# Mutating a minibinder against NirD

The target was the nitrite reductase small subunit NirD from Glutamicibacter.

Target sequence: MSTQIEEDTSEATLSLEPLCRSAELERGWGEALWLETTQLALFRTEEDAFFATSHHCPTSGAKVMARGILGDTVVDGDSVATVACPLHKEVYRLDTGECLNADSLPLPVQRLMEIEGQLWMEQIK

Starting binder sequence: GNEELIDMFKNFHKRLKKRMNTFSGNYKSSVLRMLYDFYESLKKFLIEEGEEELIKELDKAFEKGYKELQ

The predicted pose of the binder on its target:
Amino acid sequence: MSTQIEEDTSEATLSLEPLCRSAELERGWGEALWLETTQLALFRTEEDAFFATSHHCPTSGAKVMARGILGDTVVDGDSVATVACPLHKEVYRLDTGECLNADSLPLPVQRLMEIEGQLWMEQIK
Amino acid sequence: GNEELIDMFKNFHKRLKKRMNTFSGNYKSSVLRMLYDFYESLKKFLIEEGEEELIKELDKAFEKGYKELQ
Repeated sequence: MSTQIEEDTSEATLSLEPLCRSAELERGWGEALWLETTQLALFRTEEDAFFATSHHCPTSGAKVMARGILGDTVVDGDSVATVACPLHKEVYRLDTGECLNADSLPLPVQRLMEIEGQLWMEQIK
Repeated sequence: GNEELIDMFKNFHKRLKKRMNTFSGNYKSSVLRMLYDFYESLKKFLIEEGEEELIKELDKAFEKGYKELQ
């Protein structure tokens, strides 16, 4: 066996990128954050759930998702948090990015962790 | 209608001013970029929609917002 090859040690590693303190986010509001050359939209719902998506609208490419309209809807009997793009009103699930009212590509979402009031973005390299 | 986008932009400007005074760190340098990005995105959309008068209103709101955040 080719012994200590990179694939045996797993090439995927988890890293946590610090974003902000959870208390800095206003309920019902989205914040845009720059990460190198990309922008994220961070949301805090009225129920204190936290979500991160791409700031780019998947339909238009416009940098507007942090300005999206937060809401919720029922999917298969469950309430799910949503965000609507302010331009064409495409509605995306915040947990999966799935578009609910149009034939759109999904909105990319990122996994978050809250540890002792600090929000971290989980990245896989 | 598309008139609400002007109000949305003006409200965004107000909130950026408030956050500049309450957020720590280098948030200020990002604020002008965020204002410009939102303006540019809205303007492109309004041009596609043929909203000539709203574009004039947006331009005025952006010029005011930019000056106030510098």

All structures and binding effects described here came from computational prediction, not from laboratory measurement.

## Step 1: R33→Y

Binder R33 rested against target W34. With R33→Y, predicted binding stayed about level, so the starting design remained the parent sequence, the one to beat. The tyrosine found no lasting partner, while binder F12 picked up target W29. The arginine's contact was apparently dispensable.

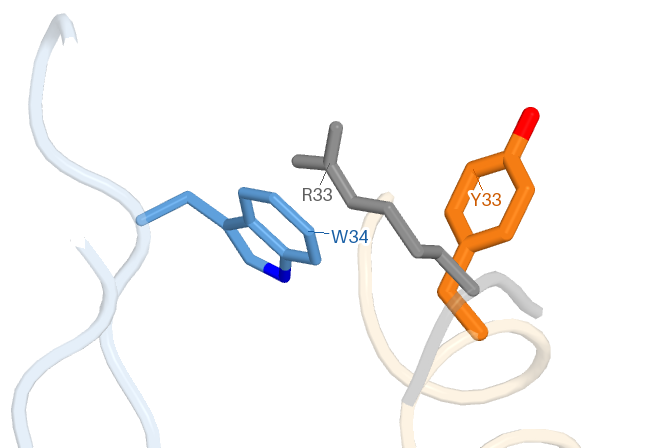
R33→Y near target W34, with the old side chain in gray, the new one in orange and target residues in blue. These views use one predicted model apiece and draw its polar contacts as dashes; the text counts only contacts that most of the models share.

## Step 2: R15→Y, R19→Y, D37→Y, F38→D

Binder R15, R19 and D37 formed salt bridges with target E26, E31 and K63, respectively. R15 also touched target W29, D37 hydrogen-bonded to target Q39, and F38 lay against target V64 and R67.

Together, the mutations produced a large loss in predicted binding, and the binder could not be placed reliably. Removing complementary charges while putting a carboxylate on a hydrophobic contact was probably too much at once.

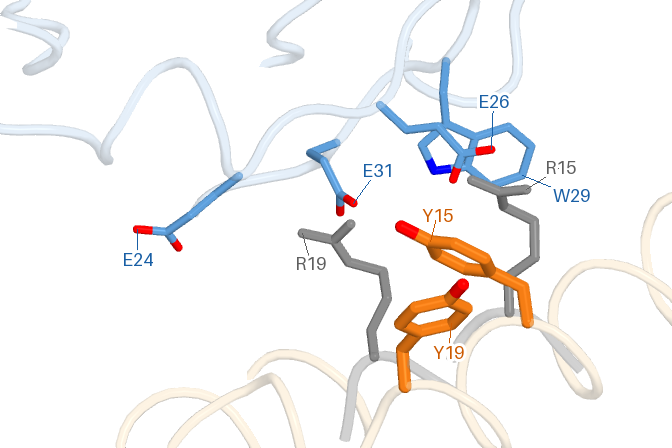
R15→Y and R19→Y overlaid on the parent pose, near target E24, E26, W29 and E31.

## Step 3: S41→Y

Binder S41 hydrogen-bonded to the backbone of target K63. The S41→Y variant's predicted engagement with the target faded. The ring reached target A62, K63 and V64, and other contacts appeared elsewhere, but the hydrogen bond vanished, as did binder D37's salt bridge with K63. Extra bulk seemingly could not pay for the polar interactions it displaced.

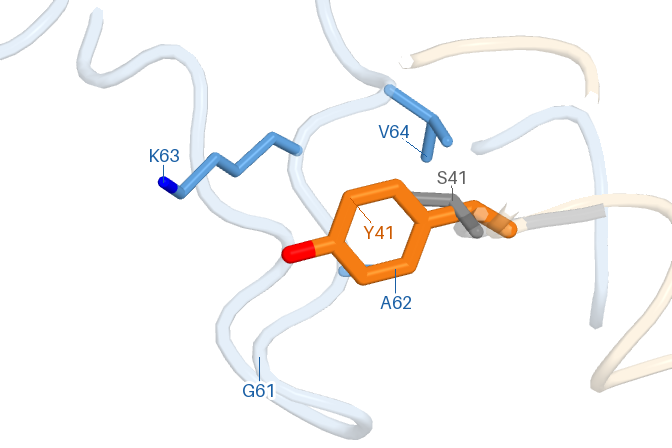
S41→Y beside target G61, A62, K63 and V64.

## Step 4: F23→P, F45→M

F23, in the loop between the binder's helices, touched target E24, and F45 in the second helix covered target L87 and H88. For predicted binding, this pair was harmful, and no dependable pose emerged. Proline may have distorted the loop, or methionine may have replaced the flat ring poorly.

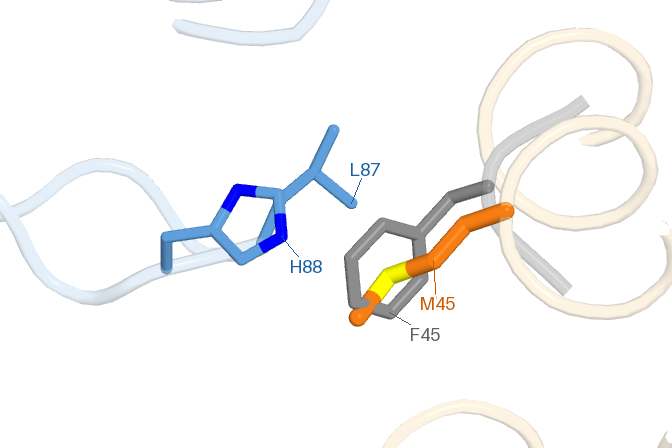
F45→M beside target L87 and H88.

## Step 5: Y27→L

Y27, early in the binder's second helix, only grazed target E31. Y27→L yielded a tighter predicted binder and became the parent sequence.

Leucine settled against target C20, E24 and L33, probably fitting this partly hydrophobic patch better than the longer ring had. Target E31 swapped its salt bridge from binder R19 to R15, which also came close to the similarly charged target R67. Binder F23 moved from target E24 to E31.

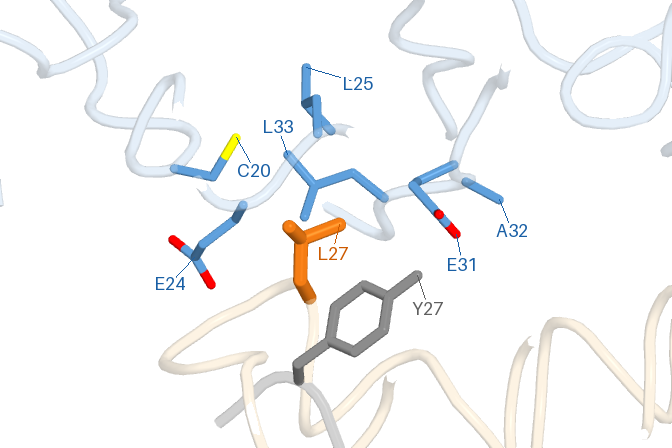
Y27→L near target C20, E24, L25, E31 and L33, with the old binder overlaid on the new pose.

## Step 6: S30→R, D37→N

Binder S30 sat against target W34 and hydrogen-bonded to its backbone, while D37 now leaned on target W34 and K63. With S30→R and D37→N, the modelled interaction weakened sharply, leaving no trustworthy pose. Arginine could hardly have copied serine's short-range hydrogen bond, and asparagine removed a negative charge near K63. Either could have been responsible.

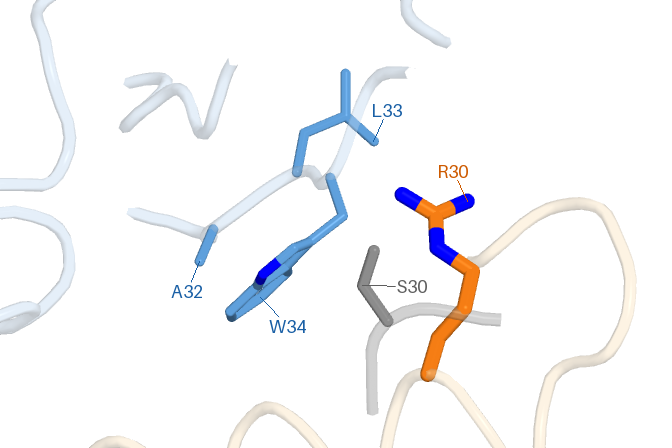
S30→R overlaid on the parent pose, near target A32, L33 and W34.

## Step 7: R15→L

Binder R15 paired with target E26 and E31 and lay on W29, with R67 nearby. Given R15→L, predicted binding dropped. Leucine kept the tryptophan contact but offered the glutamates nothing, and binder S30 stopped packing against target W34. Removing the charge repulsion with R67 was evidently not enough, suggesting that this site also needed a polar partner.

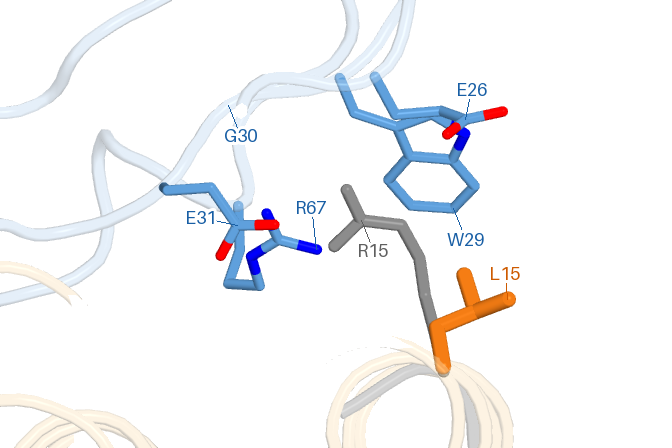
R15→L among target E26, W29, E31 and R67.

## Step 8: R33→E, D37→E, L42→F, F45→Y

Binder R33 and D37 both touched target W34, with R33 near the positive K63 and D37 against it. L42 skimmed target L87, and F45 covered L87 and H88.

The set produced a loss in predicted binding. Yet the packing partners were all retained, and the new F42 pressed more fully on target L87, so the contacts did not explain the decline.

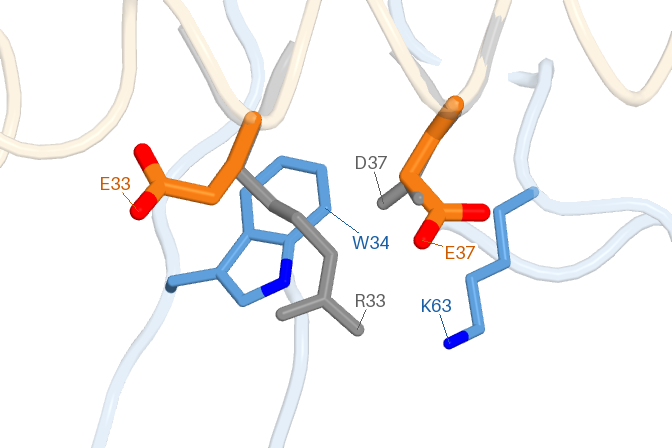
R33→E and D37→E beside target W34 and K63.

## Step 9: S24→A, L42→R

Binder loop residue S24 hydrogen-bonded to target E24 through both backbone and side chain, while L42 only brushed target L87. This variant's predicted engagement fell steeply, and its position on the target was uncertain. Alanine removed a bonding hydroxyl, and arginine put a charge beside a hydrophobic residue, possibly also upsetting the binder's own core.

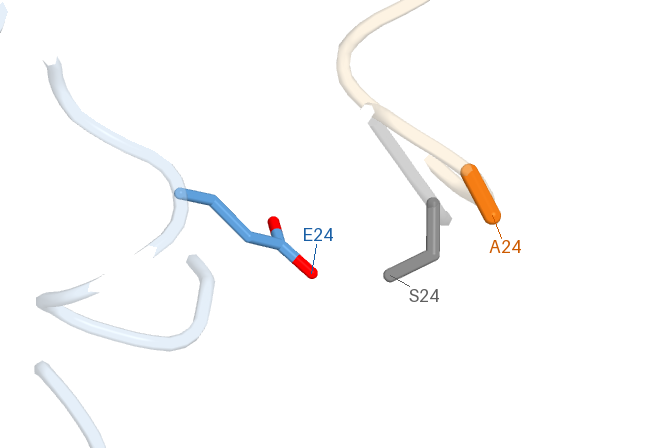
S24→A beside target E24.

## Step 10: R15→I, S30→M, D37→E, F45→L

Binder R15 engaged target E26, W29 and E31, S30 bonded to the target W34 backbone, D37 touched W34 and K63, and F45 met L87 and H88. For predicted binding, the combination was very harmful, with no convincing pose. Isoleucine plausibly shared leucine's shortcoming at position 15, and methionine removed another polar contact, though individual effects could not be separated.

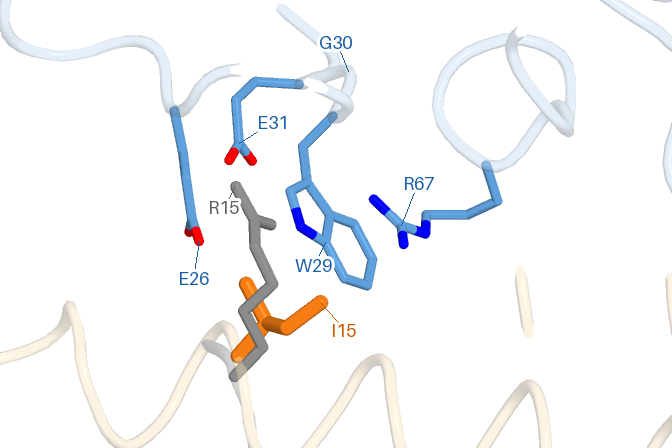
R15→I overlaid on the parent pose, among target E26, W29, E31 and R67.

## Step 11: R15→Q, L27→Y, S30→V, D37→W

These mutations replaced the binder's partners for target E26, W29 and E31 (R15), C20, E24 and L33 (L27), W34 (S30), and W34 and K63 (D37). They yielded a much looser predicted binder with no well-defined placement. The set reversed step 5 and stripped away charges and a hydroxyl, so several losses probably added up.

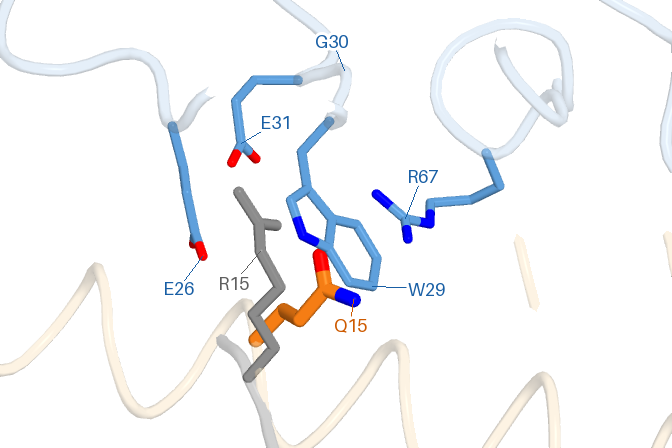
R15→Q overlaid on the parent pose, among target E26, W29, E31 and R67.

## Step 12: L27→Y, S30→K

Binder L27 lay on target C20, E24 and L33, and S30 held target W34. With L27→Y and S30→K, predicted binding persisted essentially unchanged, and the parent sequence was kept.

The pose shifted, however. Y27 hydrogen-bonded to target E31, and K30 took over the salt bridge to it from binder R15. Binder F12 and L16 reached target W29, and E4 paired with target K89. This alternative arrangement seemed to make up for the lost contacts.

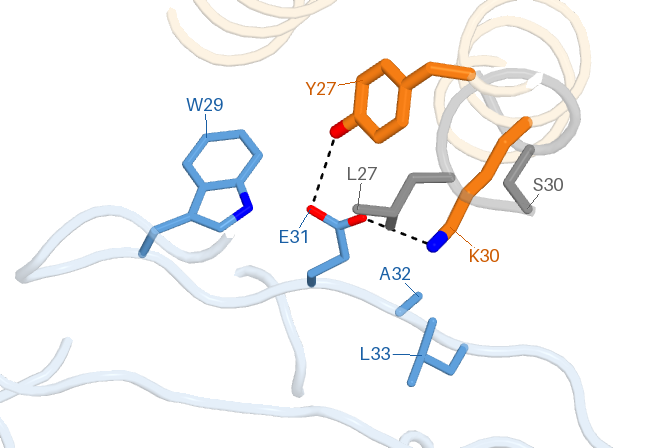
L27→Y and S30→K near target W29, E31, A32 and L33, with the old binder overlaid on the new pose.

## Step 13: R15→H, R33→Q

Binder R15 bridged target E26 and E31 and touched W29, and R33 rested on target W34. Each also sat near a positive target residue, R67 and K63 respectively. Given R15→H and R33→Q, predicted binding rose greatly, making this the new parent sequence.

Histidine lay against target E26 and W29 and hydrogen-bonded to E31, while glutamine kept the W34 contact. Binder K18 formed a salt bridge with target E26, R19 bonded to the target A23 backbone, and F23 regained target E24. The pair probably relieved charge repulsion while preserving useful contacts, though neither mutation was tested alone.

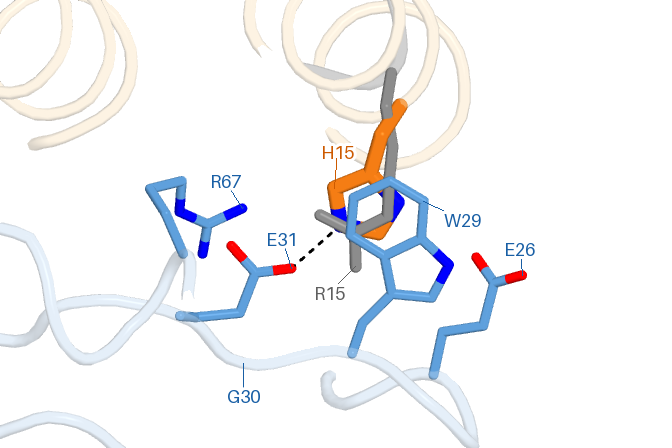
R15→H among target E26, W29, E31 and R67.

## Step 14: M8→L, L16→I, K18→S, F45→M

Binder M8 touched target I69 and P86, L16 grazed target E31, K18 paired with target E26, and F45 covered target L87 and H88. The mutations produced a large loss in predicted binding.

I16 remained marginal, L8 scarcely reached target P86, S18 had no stable partner, and M45 kept only target L87. Thinning the interface in several places was the likely cause.

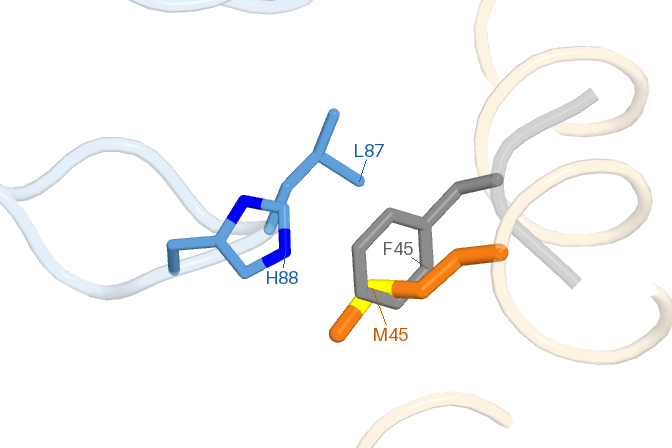
F45→M beside target L87 and H88.

## Step 15: H15→R, N26→Y

Binder H15 contacted target E26, W29 and E31, while N26 touched target L33 and bonded to the W34 backbone. The variant's predicted engagement faded.

Y26 hydrogen-bonded to target E17 and lay across L19, L33 and L35. R15 recovered its salt bridges but again approached target R67, and the contacts that binder K18, R19 and F23 had gained in step 13 disappeared. That reversal pointed toward the arginine, without proving it.

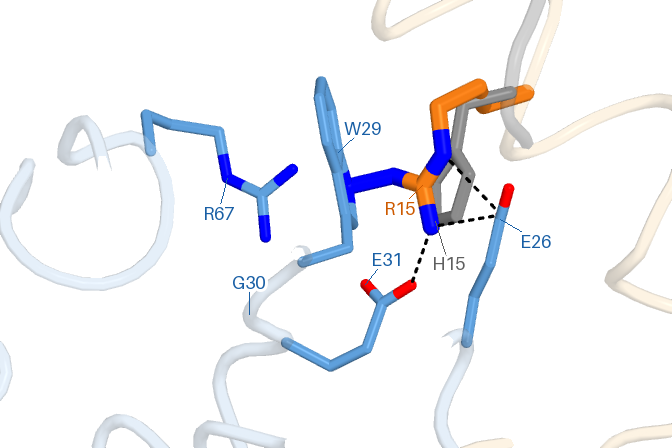
H15→R among target E26, W29, E31 and R67.

## Step 16: K18→R

Binder K18 formed a salt bridge with target E26. For predicted binding, K18→R was inconsequential, and lysine was retained. Arginine made the same bridge, suggesting that either long, positive side chain served here.

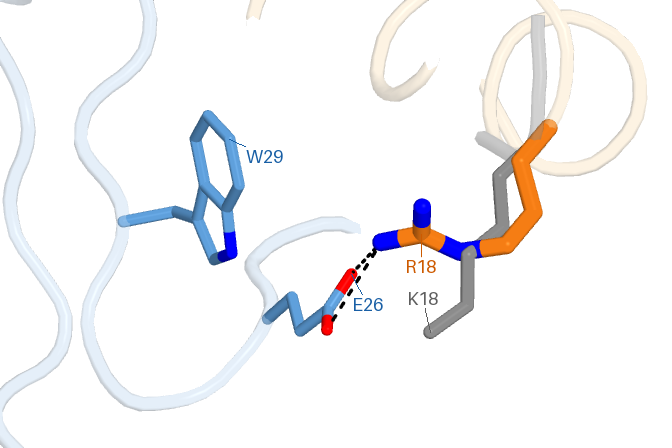
K18→R near target E26 and W29.

## Step 17: L27→Q, F45→G

Binder L27 sat against target C20, E24 and L33, and F45 against target L87 and H88. These mutations yielded a far looser predicted binder whose pose could not be trusted. Glutamine made one hydrophobic contact polar, while glycine erased another and may have destabilized the helix.

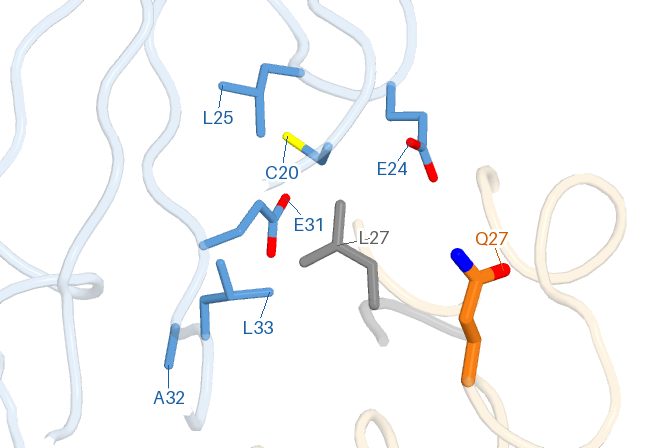
L27→Q overlaid on the parent pose, near target C20, E24, L25 and L33.

## Step 18: N11→D, F12→L, N26→Y, M34→Y

Binder N11 skimmed target W29, F12 leaned on target R67, N26 met target L33 and the W34 backbone, and M34 touched target A32 and W34. With all four mutations, the modelled interaction strengthened, and the variant became the parent sequence.

Y34 lay against target G30, E31, A32 and A66, hydrogen-bonding to the G30 and A66 backbones. Y26 bonded to target E17 and covered L33 and L35. L12 kept target R67, which D11 only brushed. Binder M8 gained a backbone hydrogen bond to R67 and L27 reached target L25, while R19 and F23 lost some contacts. The tyrosines, combining broad packing with hydrogen bonds, were plausible contributors, but no mutation was isolated.

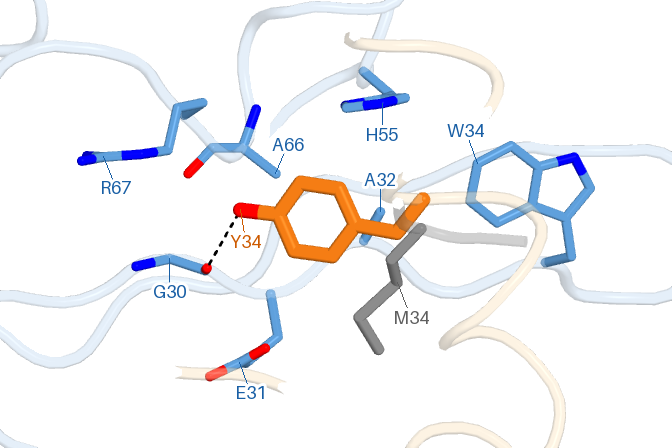
M34→Y among target G30, E31, A32, W34, A66 and R67.

## What the predictions favored for NirD

The best design came from step 18 and carried N11→D, F12→L, R15→H, N26→Y, Y27→L, R33→Q and M34→Y. Its predicted binding was far better than the starting design's, with a confidently modelled interface.

Final binder sequence: GNEELIDMFKDLHKHLKKRMNTFSGYLKSSVLQYLYDFYESLKKFLIEEGEEELIKELDKAFEKGYKELQ

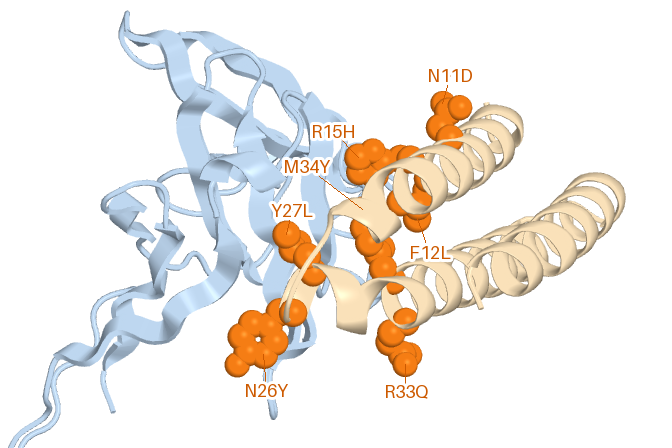
The final complex, with the target in pale blue, the binder in pale orange and side chains changed from the start as orange spheres.

On the binder's first helix, the predictions favored histidine at 15, able to pack on target W29 and hydrogen-bond to E31 without a full positive charge near R67. Lysine or arginine at 18 complemented target E26, and hydrophobic residues at 8 and 12 covered target P86 and R67.

On the second helix, the clearest preference was leucine at 27, against target C20 and L33. The best model also used tyrosines at 26 and 34 to reach polar partners across hydrophobic surface, neutral glutamine at 33, and phenylalanines at 38 and 45 over target V64 and L87/H88. Serines at binder positions 24 and 30 supplied short hydrogen bonds, although lysine at 30 was tolerated alongside Y27 in a shifted pose.

The predictions argued against leucine at 15 and bulky tyrosine at 41. Every variant that replaced binder D37 or F45 also did worse, always alongside other mutations, so keeping both was the safer choice. Overall, the models favored well-fitted hydrophobic packing that preserved polar partners and kept positive charges away from target K63 and R67.